Design review of a minibinder against a bacterial nucleotidyltransferase domain-containing protein

Target sequence: MKTCIVPLFTELISIAMKTVGLAEPLRDALAPLAAKITAAFAYGSVAKRSDTAISNIDLMVISDSVIYADVYAALEPVSSRLGRTVNPTVYRRQQLARRVKKGAAFTTRVLQQPKIWLIGSEDVLPA

Starting binder sequence, 92 residues: SLRKKVLERMKEVFEDLREMVENPDDPRETLAKIMDIINDLQDEAEDVDDLFQYMEDVEQDIHFAMRDGDFDAVKRIIEEAIDEVDAELAAQ

Predicted complex (target, then binder):
């Protein structure tokens, strides 16, 4: 009579990790910067629920004070733990607003896509 | 003209970026500074639509090069940007 609980427990933990989603680990990674971040959200295949386990995680961060290097460094540990590359784009509020006003292709497409909100909400984005 | 002034400013900035990437003390810190400088430069071009769009393309190219850890690609993108600006200035 064998007790095979360890393999079954491992499978249950793996299933739970897949069903919790990506928002909480990403939000936790950004927590040290959160007071300085106006908005942060995931977009692309993850937000459309068309991603695979190895798909990149595209992230937009809006802040008037946090620089790209800080965001990239904060996300590196969670990227390693998830086994997925996290690709941030960092804009100041006025930069985002100007790009939207000018009809920049990238920002227009991203703002029209589904989003997984980490910090802030749609109401802080430019119209 | 406003276009010529923006082009001259772009040339000045891209040449500064070329020097920054030549032998950086801290490649990660240098890339973050470059991204911020390019974001600011794009805002200076906001009234010249084709230059504004070109700066967005440069920013996106550098963003993807950084994602891939391809510092040589960043150097190449900066050299190509200088060449493009020089060609535009020569056509003025």
């Amino acid at each position: 009579m064998k007790t095979c609980i360890v393999p079954l427990f491992t499978e249950l933990i793996s299933i739970a990790m897949k069903t919790v989603g990506l928002a909480e680990p990403l939000r936790d990674a950004l927590a040290p910067l959160a007071a300085k971040i106006t908005a942060a959200f995931a977009y692309g295949s993850v937000a459309k629920r068309s991603d695979t386990a190895i798909s990149n995680i595209d992230l937009m961060v809006i802040s008037d004070s946090v620089i790209y290097a800080d965001v990239y460094a904060a996300l590196e540990p969670v990227s390693s733990r998830l086994g997925r590359t996290v690709n941030p784009t960092v804009y100041r509020r006025q930069q985002l607003a100007r790009r939207v006003k000018k009809g920049a292709a990238f920002t227009t497409r991203v703002l029209q896509q589904p989003k997984i909100w980490l910090i802030g909400s749609e109401d802080v984005l430019p119209a | 003209s406003l276009r010529k002034k923006v082009l001259e400013r772009m040339k000045e900035v891209f040449e500064d970026l070329r020097e920054m990437v030549e032998n950086p003390d801290d490649p990660r810190e240098t890339l973050a500074k470059i991204m911020d400088i390019i974001n600011d430069l794009q805002d200076e071009a906001e009234d010249v639509d084709d230059l504004f769009q070109y700066m967005e393309d440069v920013e996106q190219d550098i963003h993807f090069a950084m994602r891939d850890g391809d510092f040589d690609a960043v150097k190449r993108i900066i050299e190509e940007a200088i060449d493009e600006v020089d060609a535009e200035l020569a056509a003025q």

The site on this nucleotidyltransferase domain-containing protein combines a basic patch (R92, R98, R99 and K102) with a strand running from N87 to Y91 and hydrophobic surfaces around Y68 and F106. The starting binder meets it with helices 2 and 3. Binder D40, D43, E46 and D49 form salt bridges with the basic patch, while binder A32 and M66 lie against target A69 and Y68, respectively.

All structures and binding effects described here are computed, not measured. Each step mutates the best design so far and is compared with it, and mutations are always in the binder.

Step 1. D40->E is predicted to be neutral. This helix 2 residue forms a salt bridge with target R92 at either length, so the extra methylene appears to be tolerated without adding anything. Nearby, binder E46 gains packing against target R98 and binder D43 loses its salt bridge to target R99. D40 stays.

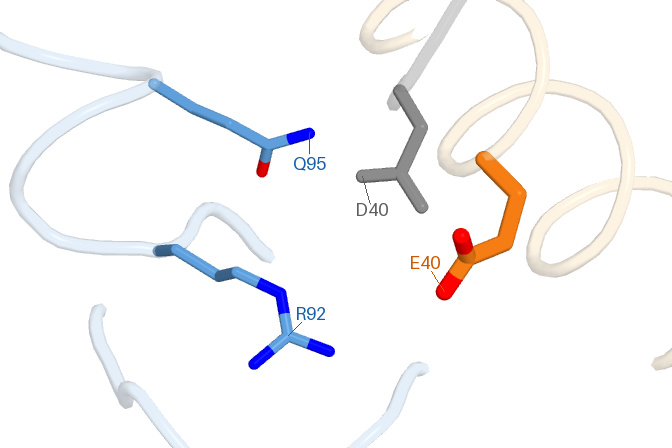
D40->E, with the old side chain in gray, the new one in orange, and target R92 and Q95 in blue. Here and below, any dashes link polar atoms that lie close in one sampled model; the text follows the consensus of the predictions, so the two can differ.

Step 2. E56->W gives a predicted loss. The glutamate, on helix 3, rests against target A104 and hydrogen-bonds to the backbone of target F106. The tryptophan cannot be placed reliably, so there are no new contacts to interpret. Its bulky indole may be hard to accommodate beside this loop, and the mutation is dropped.

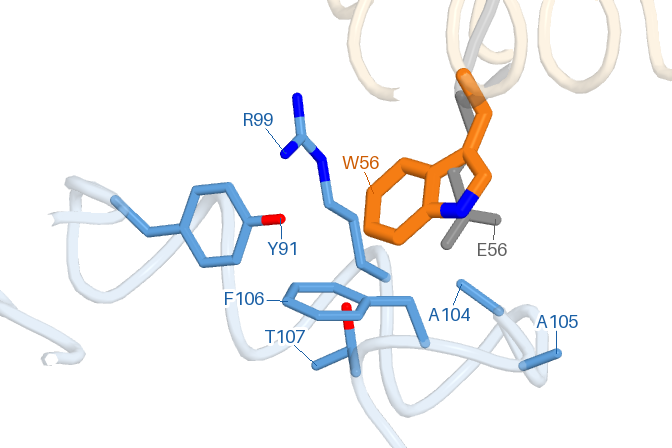
E56->W among target Y91, R99 and A104 to T107.

Step 3. E56->Y leaves computed binding about level. Tyrosine preserves the contact with target A104 and the hydrogen bond to the F106 backbone, and adds packing against F106 and a hydrogen bond to the backbone of target T107. An aromatic ring can therefore fit here, but the added contacts bring no clear advantage, and the starting design stands.

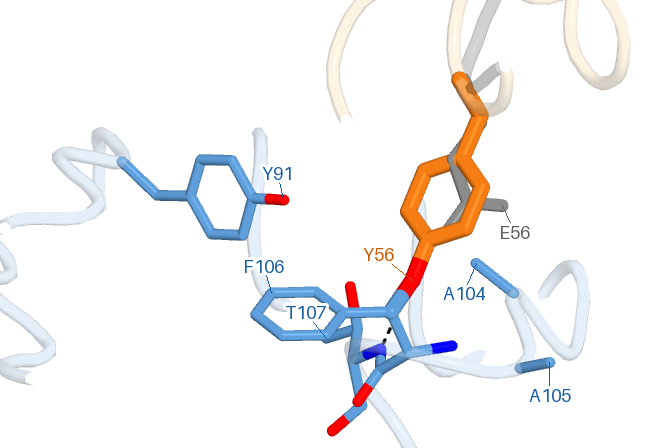
E56->Y beside target Y91 and A104 to T107.

Step 4. E46->T is predicted to boost binding. The glutamate on helix 2 has a salt bridge to target R98 and a backbone hydrogen bond to target K102, whereas threonine simply sits against R98. Elsewhere, binder E59 gains a hydrogen bond to target Y68, binder M66 moves from target Y68 to Y72, and binder D43 loses its salt bridge to target R99. Exposed ion pairs are often worth little in water, and the shorter side chain may let the helices settle more favorably. T46 is carried forward.

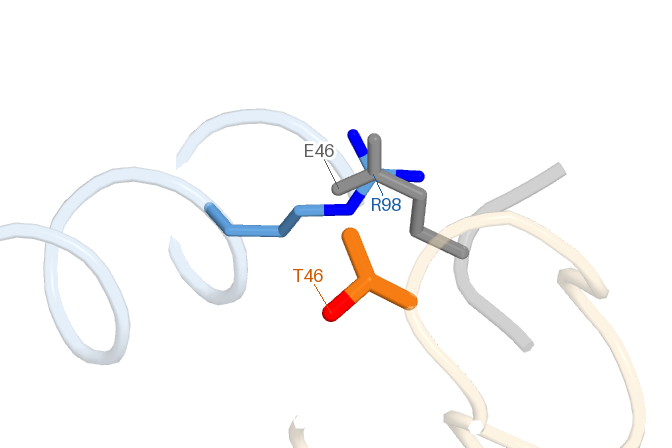
E46->T next to target R98.

Step 5. With A32->V, predicted affinity is essentially unchanged. In the best design so far, this helix 2 alanine touches target A69 and Y72, and valine also reaches Y68. Binder N39 gains a hydrogen bond to target R92, but binder E59 loses its bond to Y68 and binder M66 returns from Y72 to Y68. These changes may offset one another, and the mutation is not adopted.

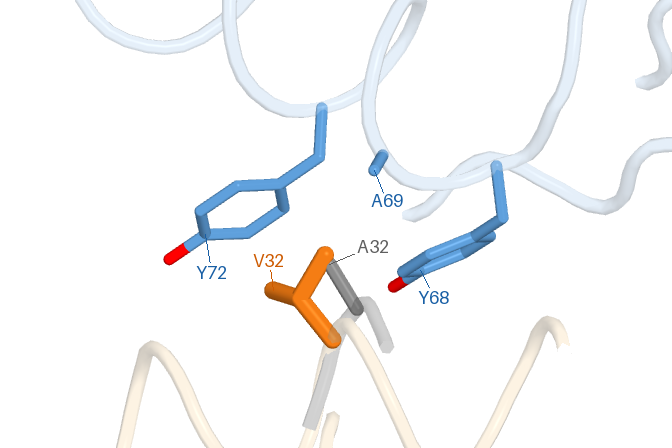
A32->V facing target Y68, A69 and Y72.

Step 6. D43->M is predicted to be deleterious. At this stage the helix 2 aspartate forms a salt bridge with target R92 and both touches and hydrogen-bonds to target Q95. Methionine only grazes target R92 and Q94, and the backbone hydrogen bond between binder N39 and Q95 disappears. A nonpolar side chain seems a poor match for these charged and polar neighbors, so D43 stays.

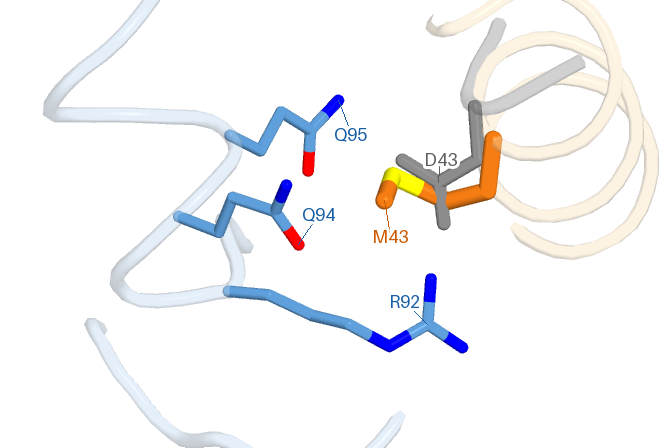
D43->M with target R92, Q94 and Q95.

Step 7. M66->I makes little difference to computed binding. The helix 3 methionine lies against target Y72, while the shorter, branched isoleucine makes only glancing contact with Y68 and Y72. Binder D43 regains its salt bridge to target R99, as binder N39 and E59 lose their hydrogen bonds to target Q95 and Y68. The methionine contact is apparently minor or compensated, and M66 is retained.

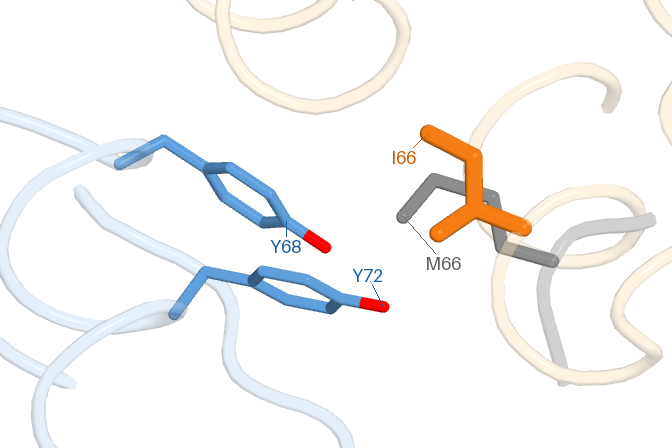
M66->I near target Y68 and Y72.

Step 8. Computed binding goes up with E56->D. Both acids rest against target A104, so the visible differences lie elsewhere. Binder N39 trades its backbone hydrogen bond to target Q95 for packing against target Y91, binder E59 switches its hydrogen bond from target Y68 to Y91, and binder D43 gains a salt bridge to target R99. A shorter side chain may allow a seating that glutamate, tyrosine and tryptophan do not. D56 joins T46 in the best design so far.

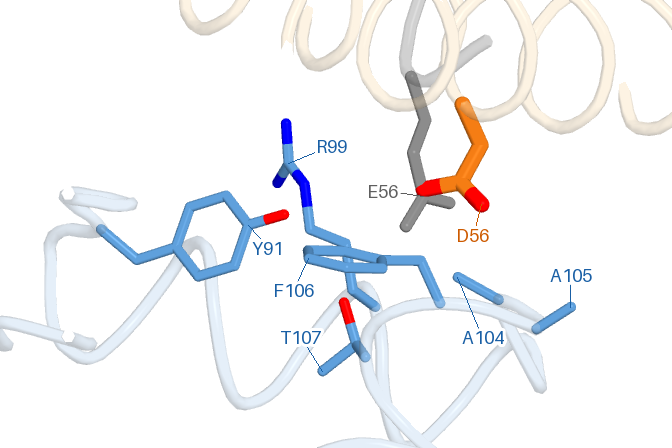
E56->D among target Y91, R99 and A104 to T107.

Step 9. Q42->L/R67->Q is predicted to diminish binding. On helix 2, leucine still touches target R99 but cannot make the glutamine's hydrogen bond to it. On helix 3, Q67 keeps the backbone hydrogen bond to target N56 and the contact with N87, but loses packing against N56 and reduces a salt bridge with target D58 to a hydrogen bond. Binder N39, F52 and D56 also lose packing against target Y91, R98 and A104, respectively. Either mutation could be responsible, and neither is kept.

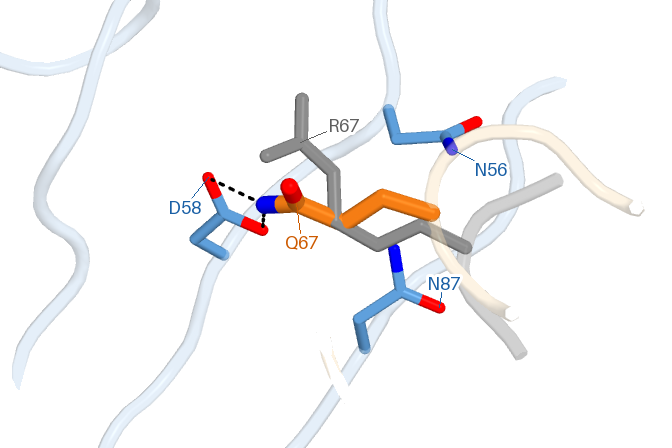
R67->Q, from Q42->L/R67->Q, with target N56, D58 and N87.

Step 10. E59->Q brings a predicted gain. The helix 3 glutamate touches and hydrogen-bonds to target Y91, whereas glutamine only brushes target Y68, T89, Y91 and F106. The contacts do not explain the result. One possibility is that a neutral amide costs less than a carboxylate to strip of water in these largely aromatic surroundings. Q59 is carried forward.

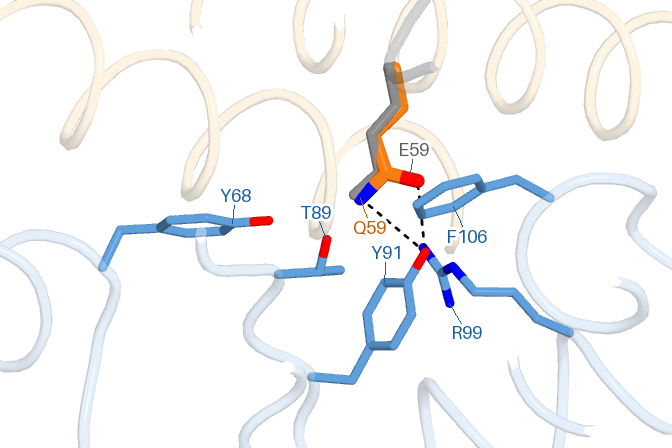
E59->Q amid target Y68, T89, Y91, R99 and F106.

Step 11. Predicted affinity is lower with Q60->Y. The glutamine, on helix 3, lies against target F106 and hydrogen-bonds to target R109. Tyrosine touches both but makes no such bond, which suggests that the larger ring does not make up for the lost polar contact. Q60 stays.

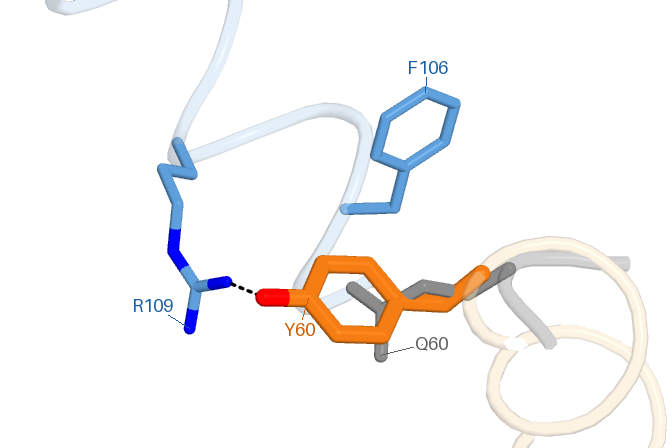
Q60->Y beside target F106 and R109.

Step 12. A32->V/Q42->S is predicted to be beneficial. Valine contacts target Y68, A69 and Y72, as the alanine by now also does. Serine keeps the hydrogen bond to target R99 without the glutamine's packing. Binder D36 gains a hydrogen bond to the target A69 backbone, and binder D56 gains a salt bridge to R99. Binder N39 exchanges its contacts with target Y91 and R99 for a backbone hydrogen bond to Q95, while binder D40 loses its bond to Q95. The neutral result for valine in step 5 hints at a role for serine, but that was on a different background and serine is untested alone. The credit belongs to the pair, and both are kept.

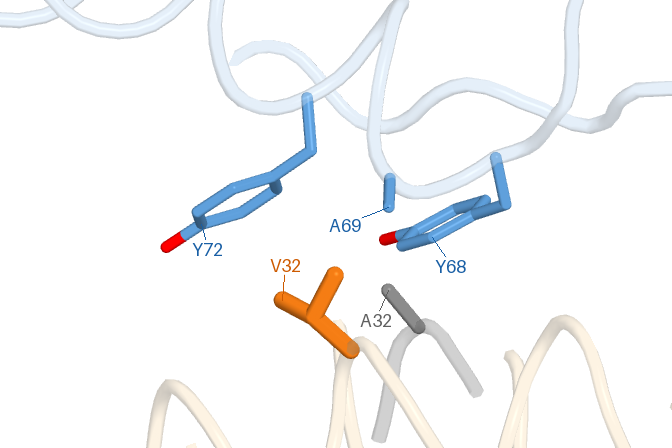
A32->V, from A32->V/Q42->S, with target Y68, A69 and Y72.

Step 13. H63->M yields neither a predicted gain nor a loss. The helix 3 histidine sits against target N87, and methionine contacts target F106 instead. Exchanging a polar neighbor for a hydrophobic one seems an even trade, so H63 remains.

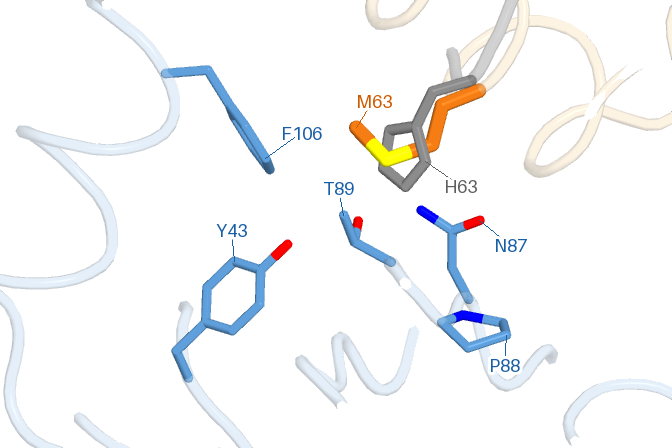
H63->M with target Y43, N87, P88, T89 and F106.

Step 14. Computed binding holds roughly steady with R28->K. Both side chains extend from helix 2 to lie against target Y72, and lysine adds a salt bridge to target E76. Competition from water may leave that ion pair with little net value. R28 is retained.

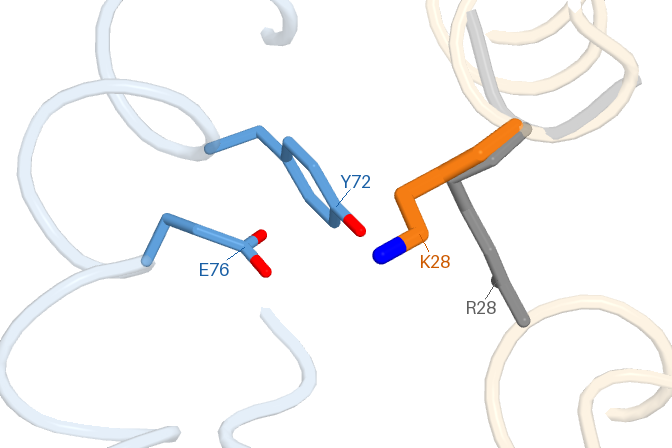
R28->K near target Y72 and E76.

Step 15. H63->R is predicted to be neutral. Histidine contacts only target N87, whereas arginine forms a salt bridge with target D58, hydrogen-bonds to N87 and T89, and lies along N87, T89 and F106. Binder M66, meanwhile, loses contact with target Y72. That loss, or the cost of ordering and desolvating a long charged side chain, may cancel the new interactions. The mutation is set aside.

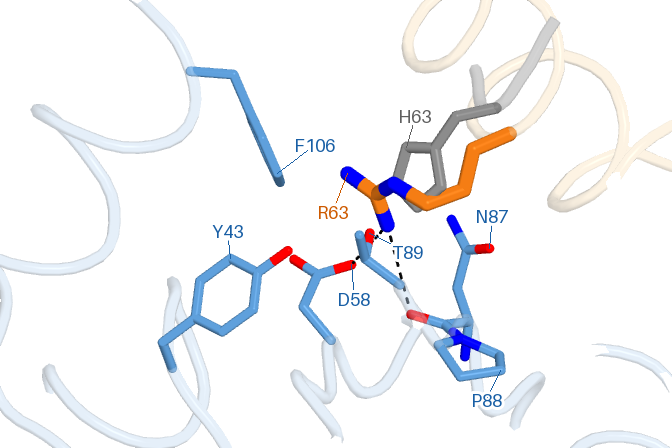
H63->R with target Y43, D58, N87, P88, T89 and F106.

Step 16. K5->R has no appreciable effect on predicted affinity. Neither residue at this helix 1 position makes a lasting contact with the target, and the charge is conserved, so the result is unsurprising. K5 stays.

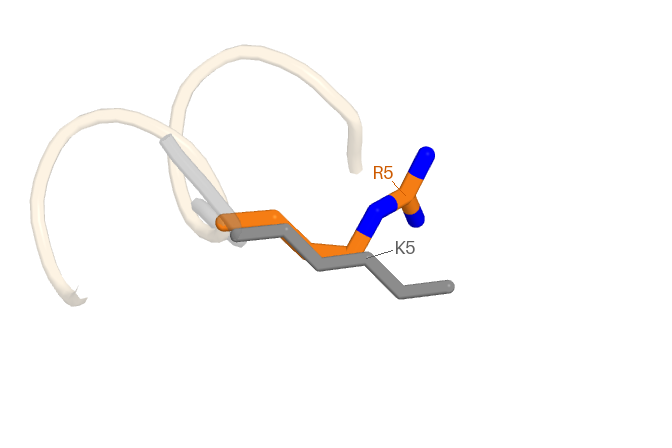
K5->R, with no target residue close enough to be drawn.

Step 17. Computed binding goes down with R67->L. The arginine now lies against target N56 and N87, and leucine keeps only the N87 contact. These asparagines seem to favor a long side chain with a polar tip. Step 9, where glutamine also loses packing against N56, is consistent with this, although its second mutation clouds the comparison. R67 is retained.

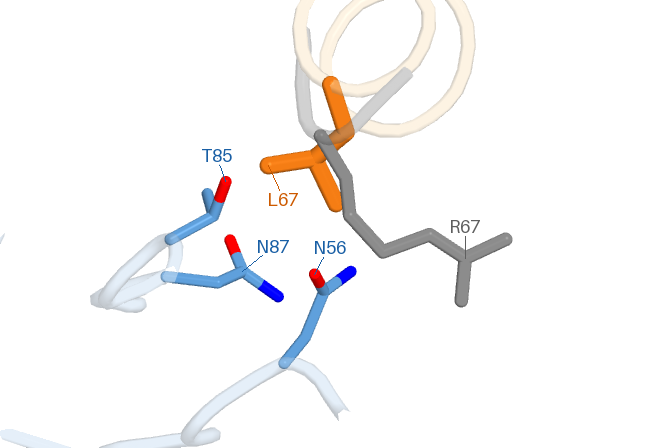
R67->L beside target N56, T85 and N87.

The best design overall is the one from step 12, which carries A32->V/Q42->S/E46->T/E56->D/E59->Q. Its predicted binding is far better than that of the starting design, and its interface is modelled with confidence.

Final binder sequence: SLRKKVLERMKEVFEDLREMVENPDDPRETLVKIMDIINDLSDEATDVDDLFQYMDDVQQDIHFAMRDGDFDAVKRIIEEAIDEVDAELAAQ

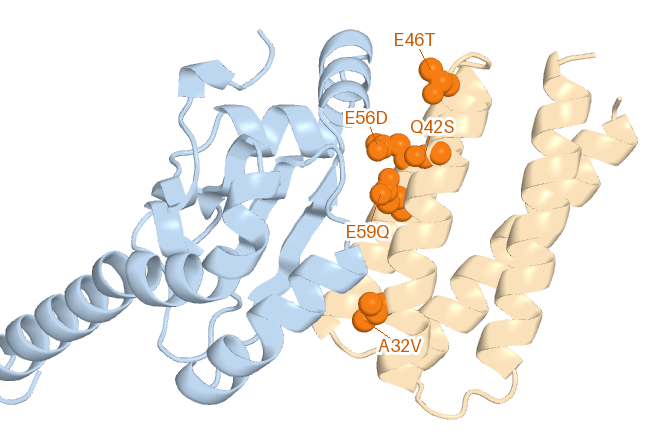
The whole final complex, with the target in pale blue, the binder in pale orange, and side chains that differ from the start as orange spheres.

The predictions favor a binder that meets the target's basic patch with well-placed acids. Binder D40 pairs with target R92, D43 with R92 and R98, D49 with K102, and D56 with R99. Position 40 accepts either acid, while position 56 does best with aspartate. Negative charge is not favored everywhere, however: threonine is preferred to glutamate at binder position 46, against target R98, and glutamine is preferred at 59, where it ends up hydrogen-bonding to target R99 alongside binder S42.

Around that patch, the modelled interface uses binder R28, V32, M35, D36 and M66 to cover the target surface from I67 to Y72, with a small hydrophobic residue at 32 and valine favored there in combination with S42. Binder F52 lies against target R99 and K102, and the amides of binder N39 and Q60 hydrogen-bond to the target strand at V90 and Y91. Binder R67 supplies a long polar side chain spanning target N56 and N87, while nearby position 63 tolerates histidine, methionine or arginine. The roles of binder M35, D36, N39, D49 and F52 rest on modelled contacts alone.

The predictions argue against methionine at 43, tryptophan at 56, tyrosine at 60 and leucine at 67, all of which replace a polar side chain with a more hydrophobic one. They also give little reason to pursue extra contacts for their own sake. Near the basic patch, they mostly favor compact polar side chains that preserve the salt bridges and hydrogen bonds to target R92, Q95 and R99.